The target was a phosphate transport system protein from Nocardioides. Its binding site was largely helical, with a patch of exposed hydrophobic side chains bordered by charged and polar ones.

Target sequence: MQITADLDHLLRETASAFRDVLHAVLDDDLGRARSVLAASAVRRDLARAATDELRARPFVPAPQLCAQLQFVADVSRVGDLVDDLARQVVRADDAVELTPARRMEVAVLLDAGGRRLQQLLAGPAGPVMDPAYRGCGAALFEVADHGGRDASSVVETCGVLAAVLLQASRHASRAA

Starting design, a minibinder of 65 residues: RRAIDLFKFALEDYGLSISDLSEEHQAEVERIQKMPKDDAFLALAMLYAKIVDELPEEFKGVVNR

Computed backbone of the complex, before any changes:
């Protein structure tokens, strides 16, 4: 997939948001959480611009265009989920308490997700997501799905985020 | 709290202690403990995820049920 300037910028801003929200969640860093949210409008504008640029390109086969548009939508949705995590940090009067295992899984997921977005900047063909990332995503999804004592809005959001980011990686591969 | 304590507690979800880990993984824990504090947590989290991924399926079922 050929990456446009706005899509390149969107990926960079979204990867930066992953790093900031990782520290916001794990360190209860309100400043980092607010920085993620302050950049949200920029990311949405970039997603819209990237979408418009893709639709304006001549001579792109319809299946390839669809995959590219799905990828942009996935990256935008990933950014929205990252915003949800940041909002949870800002709102946390009864801050979501993560067990040690969930805290480590969230850290792995957010670090690997940010690194994957940066890898996509270097080229669409890359290794599939780190096996540890898939395991952490699956564990968080199962906890959220069962609704036990470990279930939280952070865990639930991370489970969805894992799924959307894997889908984004698959669309990036198809768009190549 | 300290990253090593969180790591130990996370392993307890699987009935494991650091002494139950392979020699390779125990050496990695020692290496990580010499890292700056800010870097150690993520390194331990990555090691935890690797250890859990390597566990037999019967281990994975015991802890979360």
């Amino acid at each position: 997939m050929q990456i446009t300037a706005d899509l390149d910028h969107l990926l960079r801003e979204t990867a930066s948001a992953f790093r900031d929200v990782l520290h916001a969640v794990l360190d209860d860093d309100l400043g980092r959480a607010r920085s993620v949210l302050a950049a949200s409008a920029v990311r949405r504008d970039l997603a819209r611009a990237a979408t418009d640029e893709l639709r304006a390109r001549p001579f792109v086969p319809a299946p390839q265009l669809c995959a590219q548009l799905q990828f942009v939508a996935d990256v935008s949705r990933v950014g929205d989920l990252v915003d949800d995590l940041a909002r949870q940090v800002v709102r946390a009067d009864d801050a979501v308490e993560l067990t040690p295992a969930r805290r480590m899984e969230v850290a792995v997921l957010l670090d690997a997700g940010g690194r994957r977005l940066q890898q996509l900047l270097a080229g669409p063909a890359g290794p599939v997501m780190d096996p540890a990332y898939r395991g952490c995503g699956a564990a968080l999804f199962e906890v959220a799905d069962h609704g036990g004592r470990d279930a939280s809005s952070v865990v639930e959001t991370c489970g969805v985020l894992a799924a959307v980011l894997l889908q984004a990686s698959r669309h990036a591969s198809r768009a190549a | 709290r300290r990253a090593i304590d969180l790591f130990k507690f996370a392993l307890e979800d699987y009935g494991l202690s650091i002494s139950d880990l392979s020699e390779e993984h125990q050496a990695e824990v020692e290496r990580i403990q010499k890292m700056p504090k800010d870097d150690a947590f993520l390194a331990l989290a990555m090691l935890y995820a690797k250890i859990v991924d390597e566990l037999p399926e019967e281990f994975k079922g015991v802890v979360n049920r």

The starting binder met this site with two helices. From its first helix, Leu6, Phe7, Phe9 and Ala10 covered target Pro100, Ala101 and Met104. From its third, Phe41, Leu42, Ala45, Met46, Tyr48 and Ala49 lay along the target helix bearing Met104, Ala107, Val108 and Asp111.

All structures and binding changes described here were computed, not measured. Each trial applied one or more swaps to the template, meaning the best design up to that point, and was judged against it.

## Trial 1: positions 9 and 48

Swapping phenylalanine 9 to tyrosine and tyrosine 48 to arginine produced weaker predicted binding. In the template, binder Phe9 rested on target Pro100, while binder Tyr48 spanned target Ala101, Met104 and Glu105. The variant could not be placed reliably on the target. Losing an aromatic face over the methionine was a plausible cost, but the two swaps were not tested apart, and neither was kept.

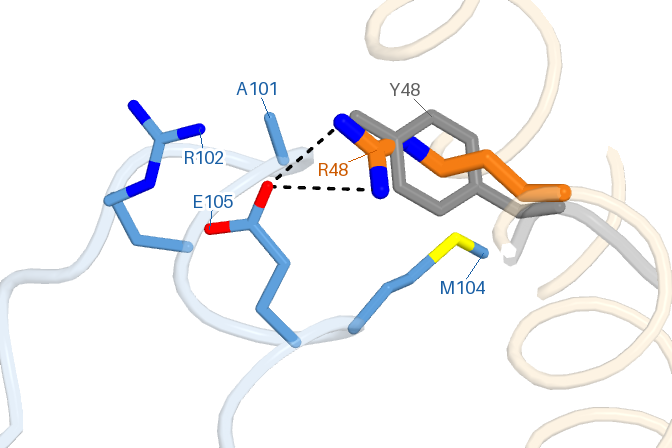
Tyrosine 48 to arginine beside target Ala101, Met104 and Glu105, with the old side chain gray, the new one orange and target residues blue. Each close-up shows one of several predicted models, with close polar atoms joined by dashes; some don't hold up in repeat predictions, and the text doesn't count them.

## Trial 2: positions 9, 10 and 33

With phenylalanine 9 to leucine, alanine 10 to leucine and glutamine 33 to glutamate, modelled binding deteriorated sharply. Binder Phe9 and Ala10 had both touched target Pro100, and Ala10 also met target Ala101, whereas Gln33, on the binder's second helix, had no consistent partner. No dependable complex emerged. Crowding at position 10 was a possible cause, since an alanine already in contact may have little room to grow. The template stood.

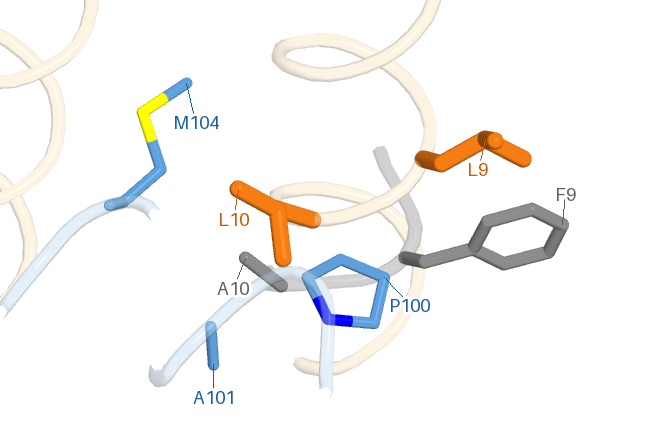
Alanine 10 to leucine and phenylalanine 9 to leucine, with target Pro100, Ala101 and Met104.

## Trial 3: position 45

When the binder took on alanine 45 to tryptophan, its predicted engagement with the target was severely impaired. The alanine's methyl group had sat against target Met104. The variant had no well-defined bound position, which suggested that the large indole ring held the helices apart. Alanine stayed.

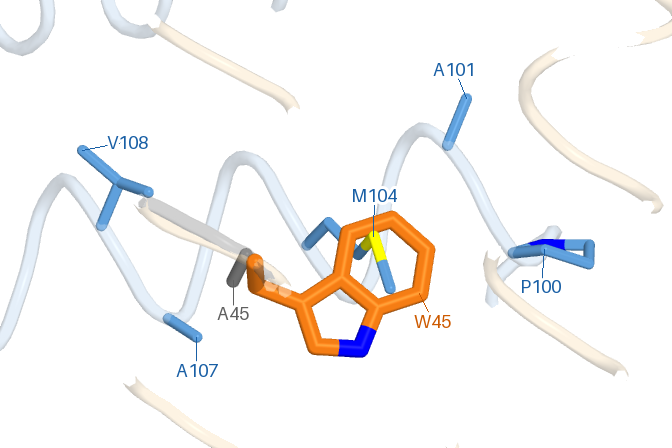
Alanine 45 to tryptophan, overlaid on the template's pose, near target Met104, Ala107 and Val108.

## Trial 4: position 13

Aspartate 13 to glutamate was predicted to improve binding. Binder Asp13 had only grazed target Ala101 and Arg102, whereas Glu13 settled against the alanine and formed a salt bridge with the arginine. One additional methylene group apparently carried the same negative charge within reach of its partner. This variant became the template.

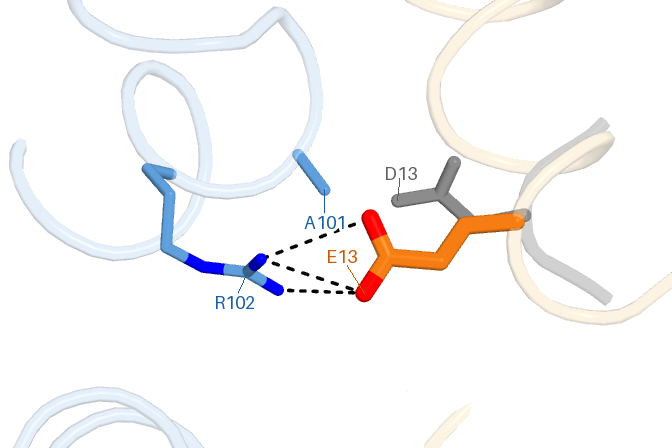
Aspartate 13 to glutamate, with target Ala101 and Arg102.

## Trial 5: positions 13 and 46

Glutamate 13 to asparagine, together with methionine 46 to aspartate, produced much weaker computed binding. The first swap removed the charge that paired with target Arg102. The second put a carboxylate where the methionine had covered target Val108, and burying a charge against hydrocarbon is generally costly. Either could have contributed, but no trustworthy arrangement was found to tell them apart. Both were discarded.

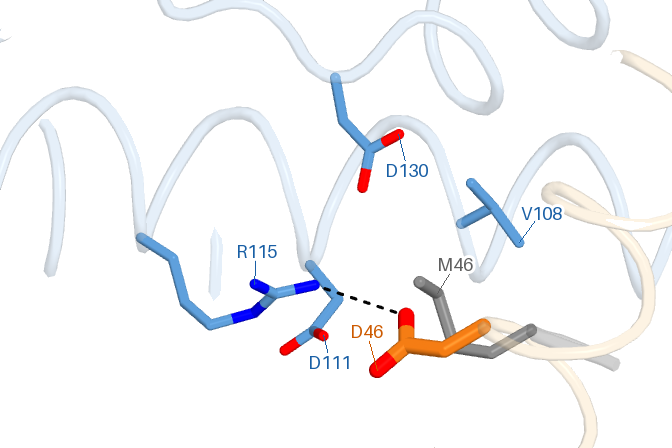
Methionine 46 to aspartate, with target Val108, Asp111, Arg115 and Asp130.

## Trial 6: positions 9 and 41

With phenylalanine 9 to glutamate and phenylalanine 41 to asparagine, modelled binding improved on the template. Binder Glu9 still leaned on target Pro100, so that contact did not require a ring. Binder Phe41 had touched target Leu26, Arg103, Met104 and Ala107, while Asn41 instead made a hydrogen bond to target Asp27.

Neighbouring contacts shifted too. Binder Leu6 reached target Leu26, and binder Leu42 left target Ala107. Binder Glu13 exchanged its salt bridge for hydrogen bonds to the target's Thr99 and Ala101 backbone. Removing aromatic bulk may have let the binder seat differently, though neither swap could be credited alone. Both were carried forward.

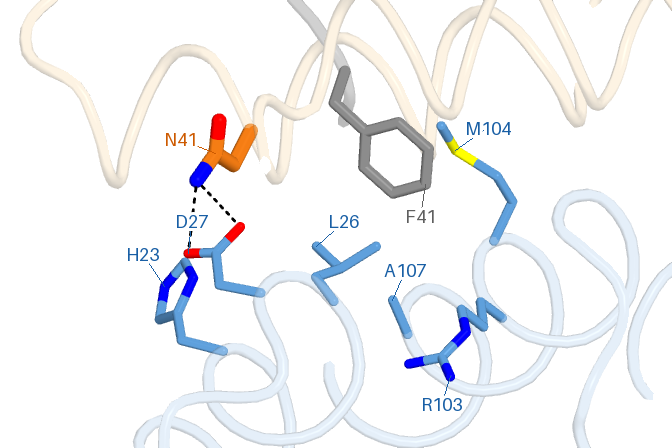
Phenylalanine 41 to asparagine, with target Leu26, Asp27, Arg103, Met104 and Ala107.

## Trial 7: position 10

Once the binder carried alanine 10 to leucine, its expected engagement was greatly impaired. The alanine had fitted against target Pro100 and Ala101, and with leucine the complex could not be modelled with confidence. Here the swap stood alone, supporting the inference from trial 2 that this spot lacked room for a branched side chain. The template kept its alanine.

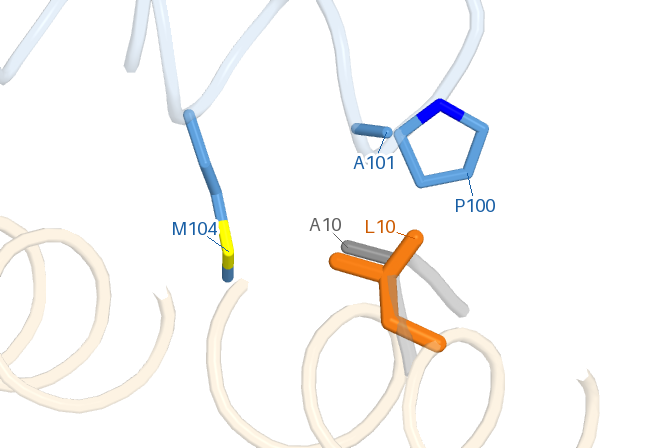
Alanine 10 to leucine, with target Pro100, Ala101 and Met104.

## Trial 8: positions 6 and 7

Leucine 6 to phenylalanine and phenylalanine 7 to tyrosine were predicted to impair binding heavily. Binder Leu6 had nestled among target Leu26, Pro100 and Arg103, and binder Phe7 had lain against target Met104. The variant's placement was uncertain. A rigid ring at position 6 or an added hydroxyl at position 7 might have disturbed this close, mostly nonpolar fit. Neither was retained.

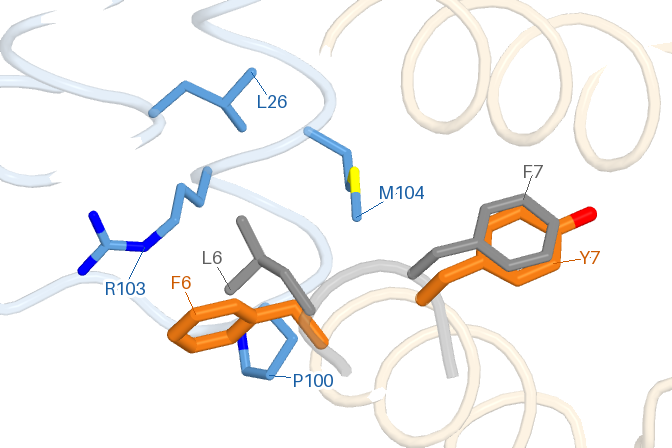
Leucine 6 to phenylalanine and phenylalanine 7 to tyrosine, with target Leu26, Pro100, Arg103 and Met104.

## Trial 9: positions 13 and 38

What glutamate 13 to aspartate and aspartate 38 to serine produced was far weaker predicted binding. The binder's shorter Asp13 lost the hydrogen bonds to target Thr99 and Ala101. Binder Asp38 had pressed against target His23 and formed a salt bridge with target Arg32, but Ser38 merely brushed the surface. Binder Leu6 also slipped off target Leu26, which binder Asn41 now touched. The lost polar contacts probably outweighed any relief from removing a negative charge near target Asp27. The template was unchanged.

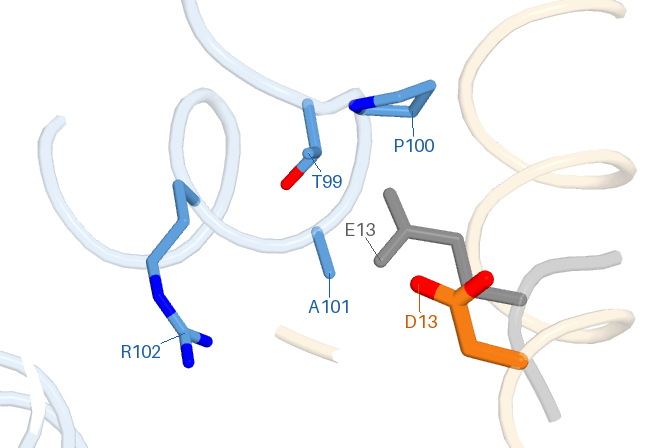
Glutamate 13 to aspartate, with target Thr99, Pro100, Ala101 and Arg102.

## Trial 10: position 41

With asparagine 41 to leucine, computed binding deteriorated steeply. Leucine is close to asparagine in size but could not supply its hydrogen bond to target Asp27, and no convincing bound structure was obtained. A hydrophobic side chain seemed poorly suited to a place beside that carboxylate. Asparagine remained.

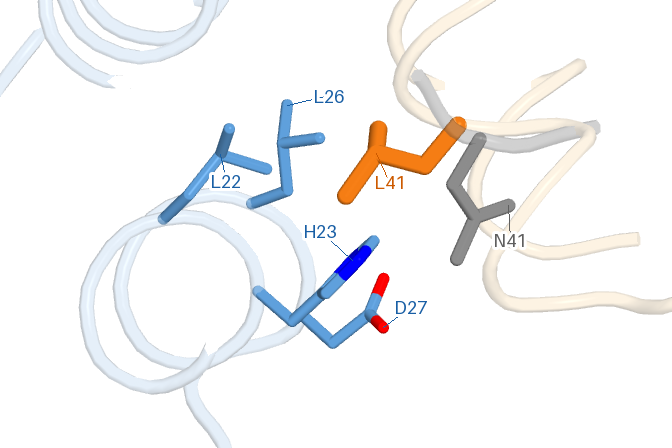
Asparagine 41 to leucine, overlaid on the template's pose, near target Leu22, His23, Leu26 and Asp27.

## Trial 11: positions 41 and 44

When the binder took on asparagine 41 to tyrosine and leucine 44 to glutamine, its modelled engagement was badly impaired. Binder Tyr41 kept a hydrogen bond to target Asp27 and added packing against target His23 and Leu26, while position 44 only skimmed target Met104 in either form.

Elsewhere, binder Lys37 gained a salt bridge to target Asp27, binder Phe7 lost target Met104, and binder Ala10 traded target Ala101 for Met104. These contacts did not readily explain so large a decline. The swaps were dropped.

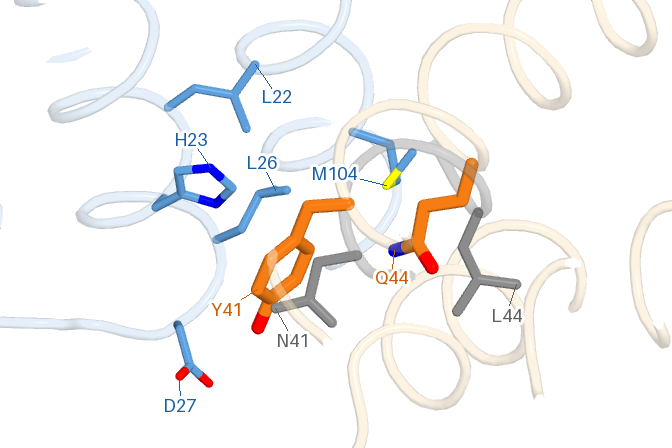
Asparagine 41 to tyrosine and leucine 44 to glutamine, with target His23, Leu26, Asp27 and Met104.

## Trial 12: position 3

Alanine 3 to methionine was computed to weaken binding severely. Binder Ala3 had made only glancing contact with target Met104, yet the longer side chain left the binder without a reliable docking position. Light contact evidently did not guarantee usable space, and the alanine was kept.

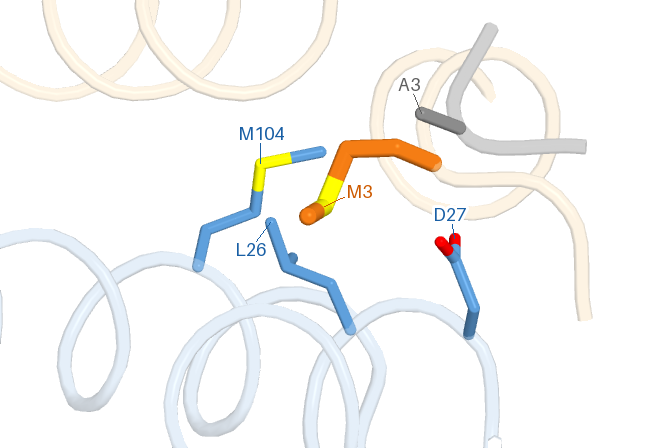
Alanine 3 to methionine, overlaid on the template's pose, near target Leu26, Asp27 and Met104.

## Trial 13: position 10

Alanine 10 to tyrosine produced much weaker predicted binding. The snug contact with target Pro100 and Ala101 gave way to an ill-defined complex. Since an aromatic and an aliphatic replacement had both fared poorly, size was the likeliest common cause. The template stood.

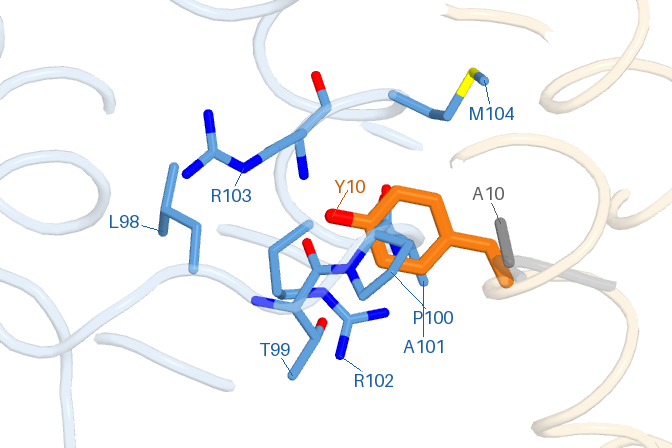
Alanine 10 to tyrosine, overlaid on the template's pose, along target Leu98 to Met104.

## Trial 14: position 38

With aspartate 38 to glutamine, modelled binding deteriorated. The neutral amide lost the salt bridge to target Arg32 and scarcely reached target His23. Binder Leu6 also lost target Leu26 and Arg103, although binder Asn41 picked up the leucine. This single swap suggested that the carboxylate helped anchor one edge of the interface, and aspartate was retained.

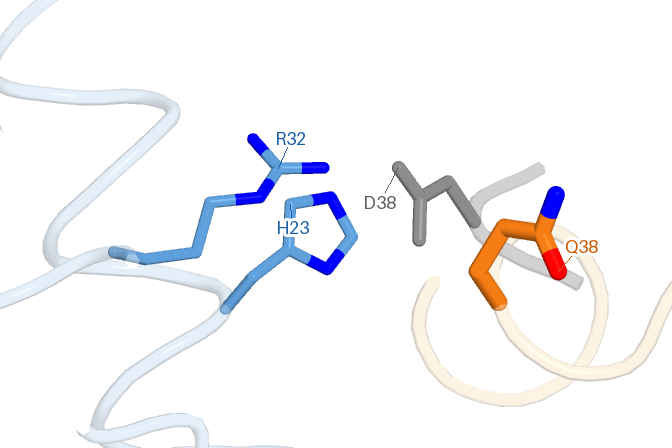
Aspartate 38 to glutamine, with target His23 and Arg32.

## Trial 15: positions 42, 48 and 53

Given leucine 42 to histidine, tyrosine 48 to leucine and aspartate 53 to leucine, the binder was predicted to engage far less well. Binder Leu42 had contacted target Leu22 and Asp111, binder Tyr48 had covered target Ala101 and Met104, and binder Asp53 had just reached target Pro131. The variant found no settled position. Disturbed packing at 42 or 48 was plausible, but the effects could not be separated. None of the swaps was adopted.

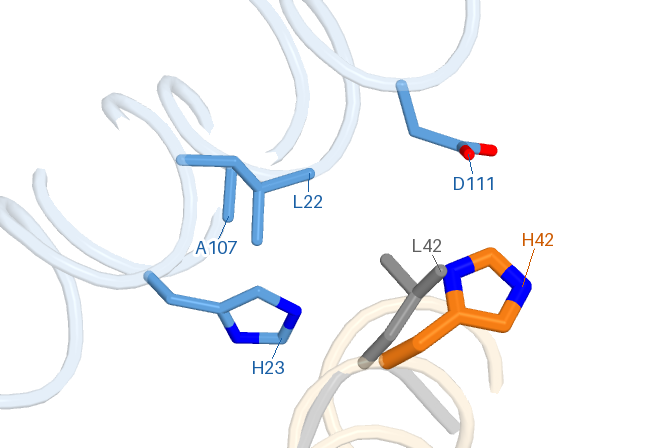
Leucine 42 to histidine, overlaid on the template's pose, near target Leu22, His23, Ala107 and Asp111.

## Trial 16: positions 38, 49 and 53

Aspartate 38 to isoleucine, alanine 49 to tyrosine and aspartate 53 to leucine greatly impaired computed binding. Binder Ile38 still touched target His23 but could not pair with target Arg32. Binder Tyr49 spread over target Val108, Ala132, Gly135 and Cys136, where alanine had made little contact, and binder Leu53 found no steady partner. As with the other replacements of Asp38, target Leu26 passed from binder Leu6 to Asn41. The lost salt bridge probably contributed, though the tyrosine's bulk might also have hurt. The template was kept.

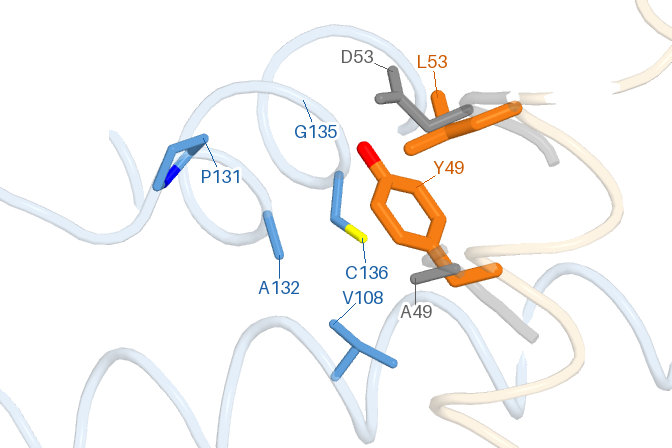
Alanine 49 to tyrosine and aspartate 53 to leucine, with target Val108, Pro131, Ala132, Gly135 and Cys136.

## Trial 17: positions 13, 41 and 42

Glutamate 13 to aspartate, asparagine 41 to aspartate and leucine 42 to serine produced tighter predicted binding. Binder Asp13 gave up target Thr99 but kept the hydrogen bond to the target's Ala101 backbone and rested on Pro100 beside it. Binder Asp41 hydrogen-bonded to target His23 and touched target Leu26, despite lying near the like charge of its former partner, Asp27. Binder Ser42 replaced leucine's packing with hydrogen bonds to target Asp111 and Arg115, a charged pair well suited to a hydroxyl.

Binder Ala3 also gained contacts with target Leu26 and Asp27. Target Met104 gained binder Ala10 and lost binder Ala45, and binder Tyr48 left target Ala101. Better polar matching may have driven the improvement, but no swap was isolated. All three entered the template.

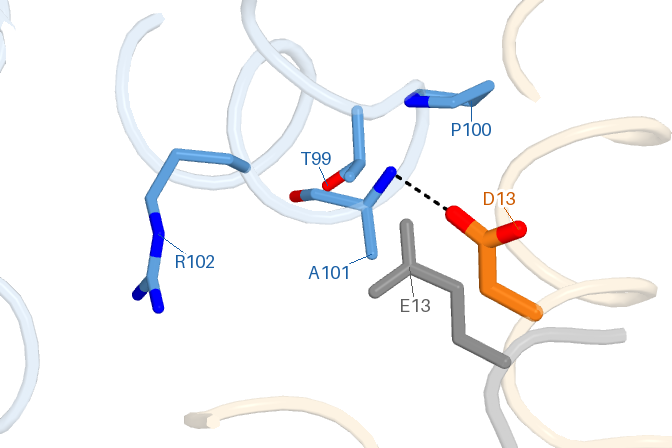
Glutamate 13 to aspartate, beside target Thr99, Pro100, Ala101 and Arg102.

## Trial 18: position 41

With aspartate 41 to glycine, modelled binding persisted essentially unchanged. Glycine lost the hydrogen bond to target His23 and only lightly touched that residue and target Leu22 and Leu26. It also removed the repulsion from target Asp27, so loss and relief may have cancelled. The template kept aspartate.

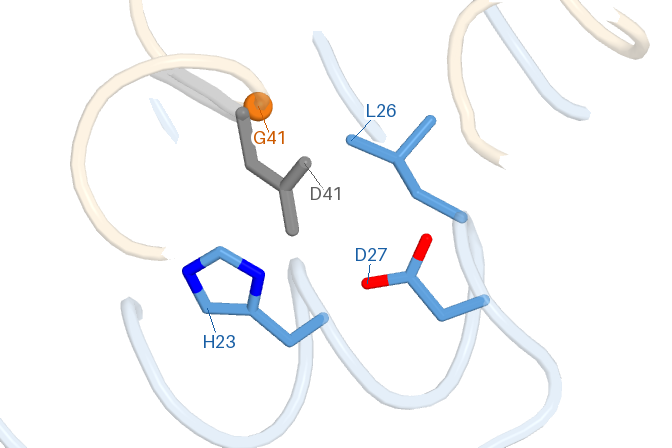
Aspartate 41 to glycine, with target His23, Leu26 and Asp27.

## The resulting design

The best design came from trial 17. Its interface was confidently modelled, and its predicted binding was far better than that of the starting design. It carried phenylalanine 9 to glutamate, phenylalanine 41 to aspartate and leucine 42 to serine, position 13 having returned to aspartate.

Final sequence: RRAIDLFKEALEDYGLSISDLSEEHQAEVERIQKMPKDDADSALAMLYAKIVDELPEEFKGVVNR

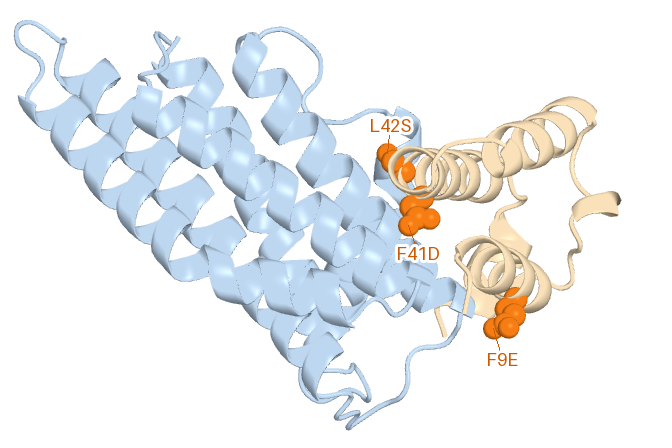
The whole final complex, with the target pale blue, the binder pale orange and side chains that differ from the start as orange spheres.

## What the target favored

The predictions favored a close hydrophobic fit around target Leu26, Pro100, Ala101, Met104 and Val108. In the binder, this meant small side chains at 3, 10 and 45, where every enlargement tried was heavily penalized. Binder Leu6, Met46, Tyr48 and Ala49 completed the packing, although they were changed only alongside other residues.

Around that centre, the predictions favored polar side chains: binder Asp38 against target His23 and Arg32, an acidic residue at 13 whose preferred length appeared to depend on its surroundings, and, as parts of combined swaps, Glu9 on target Pro100 and Ser42 between target Asp111 and Arg115. Binder position 41 accepted asparagine, aspartate or glycine, so avoiding hydrophobic bulk there seemed to matter more than any particular hydrogen bond. The changes to avoid were enlarging the closely fitted alanines, removing the charge at 38, and placing leucine or an aromatic ring at 41.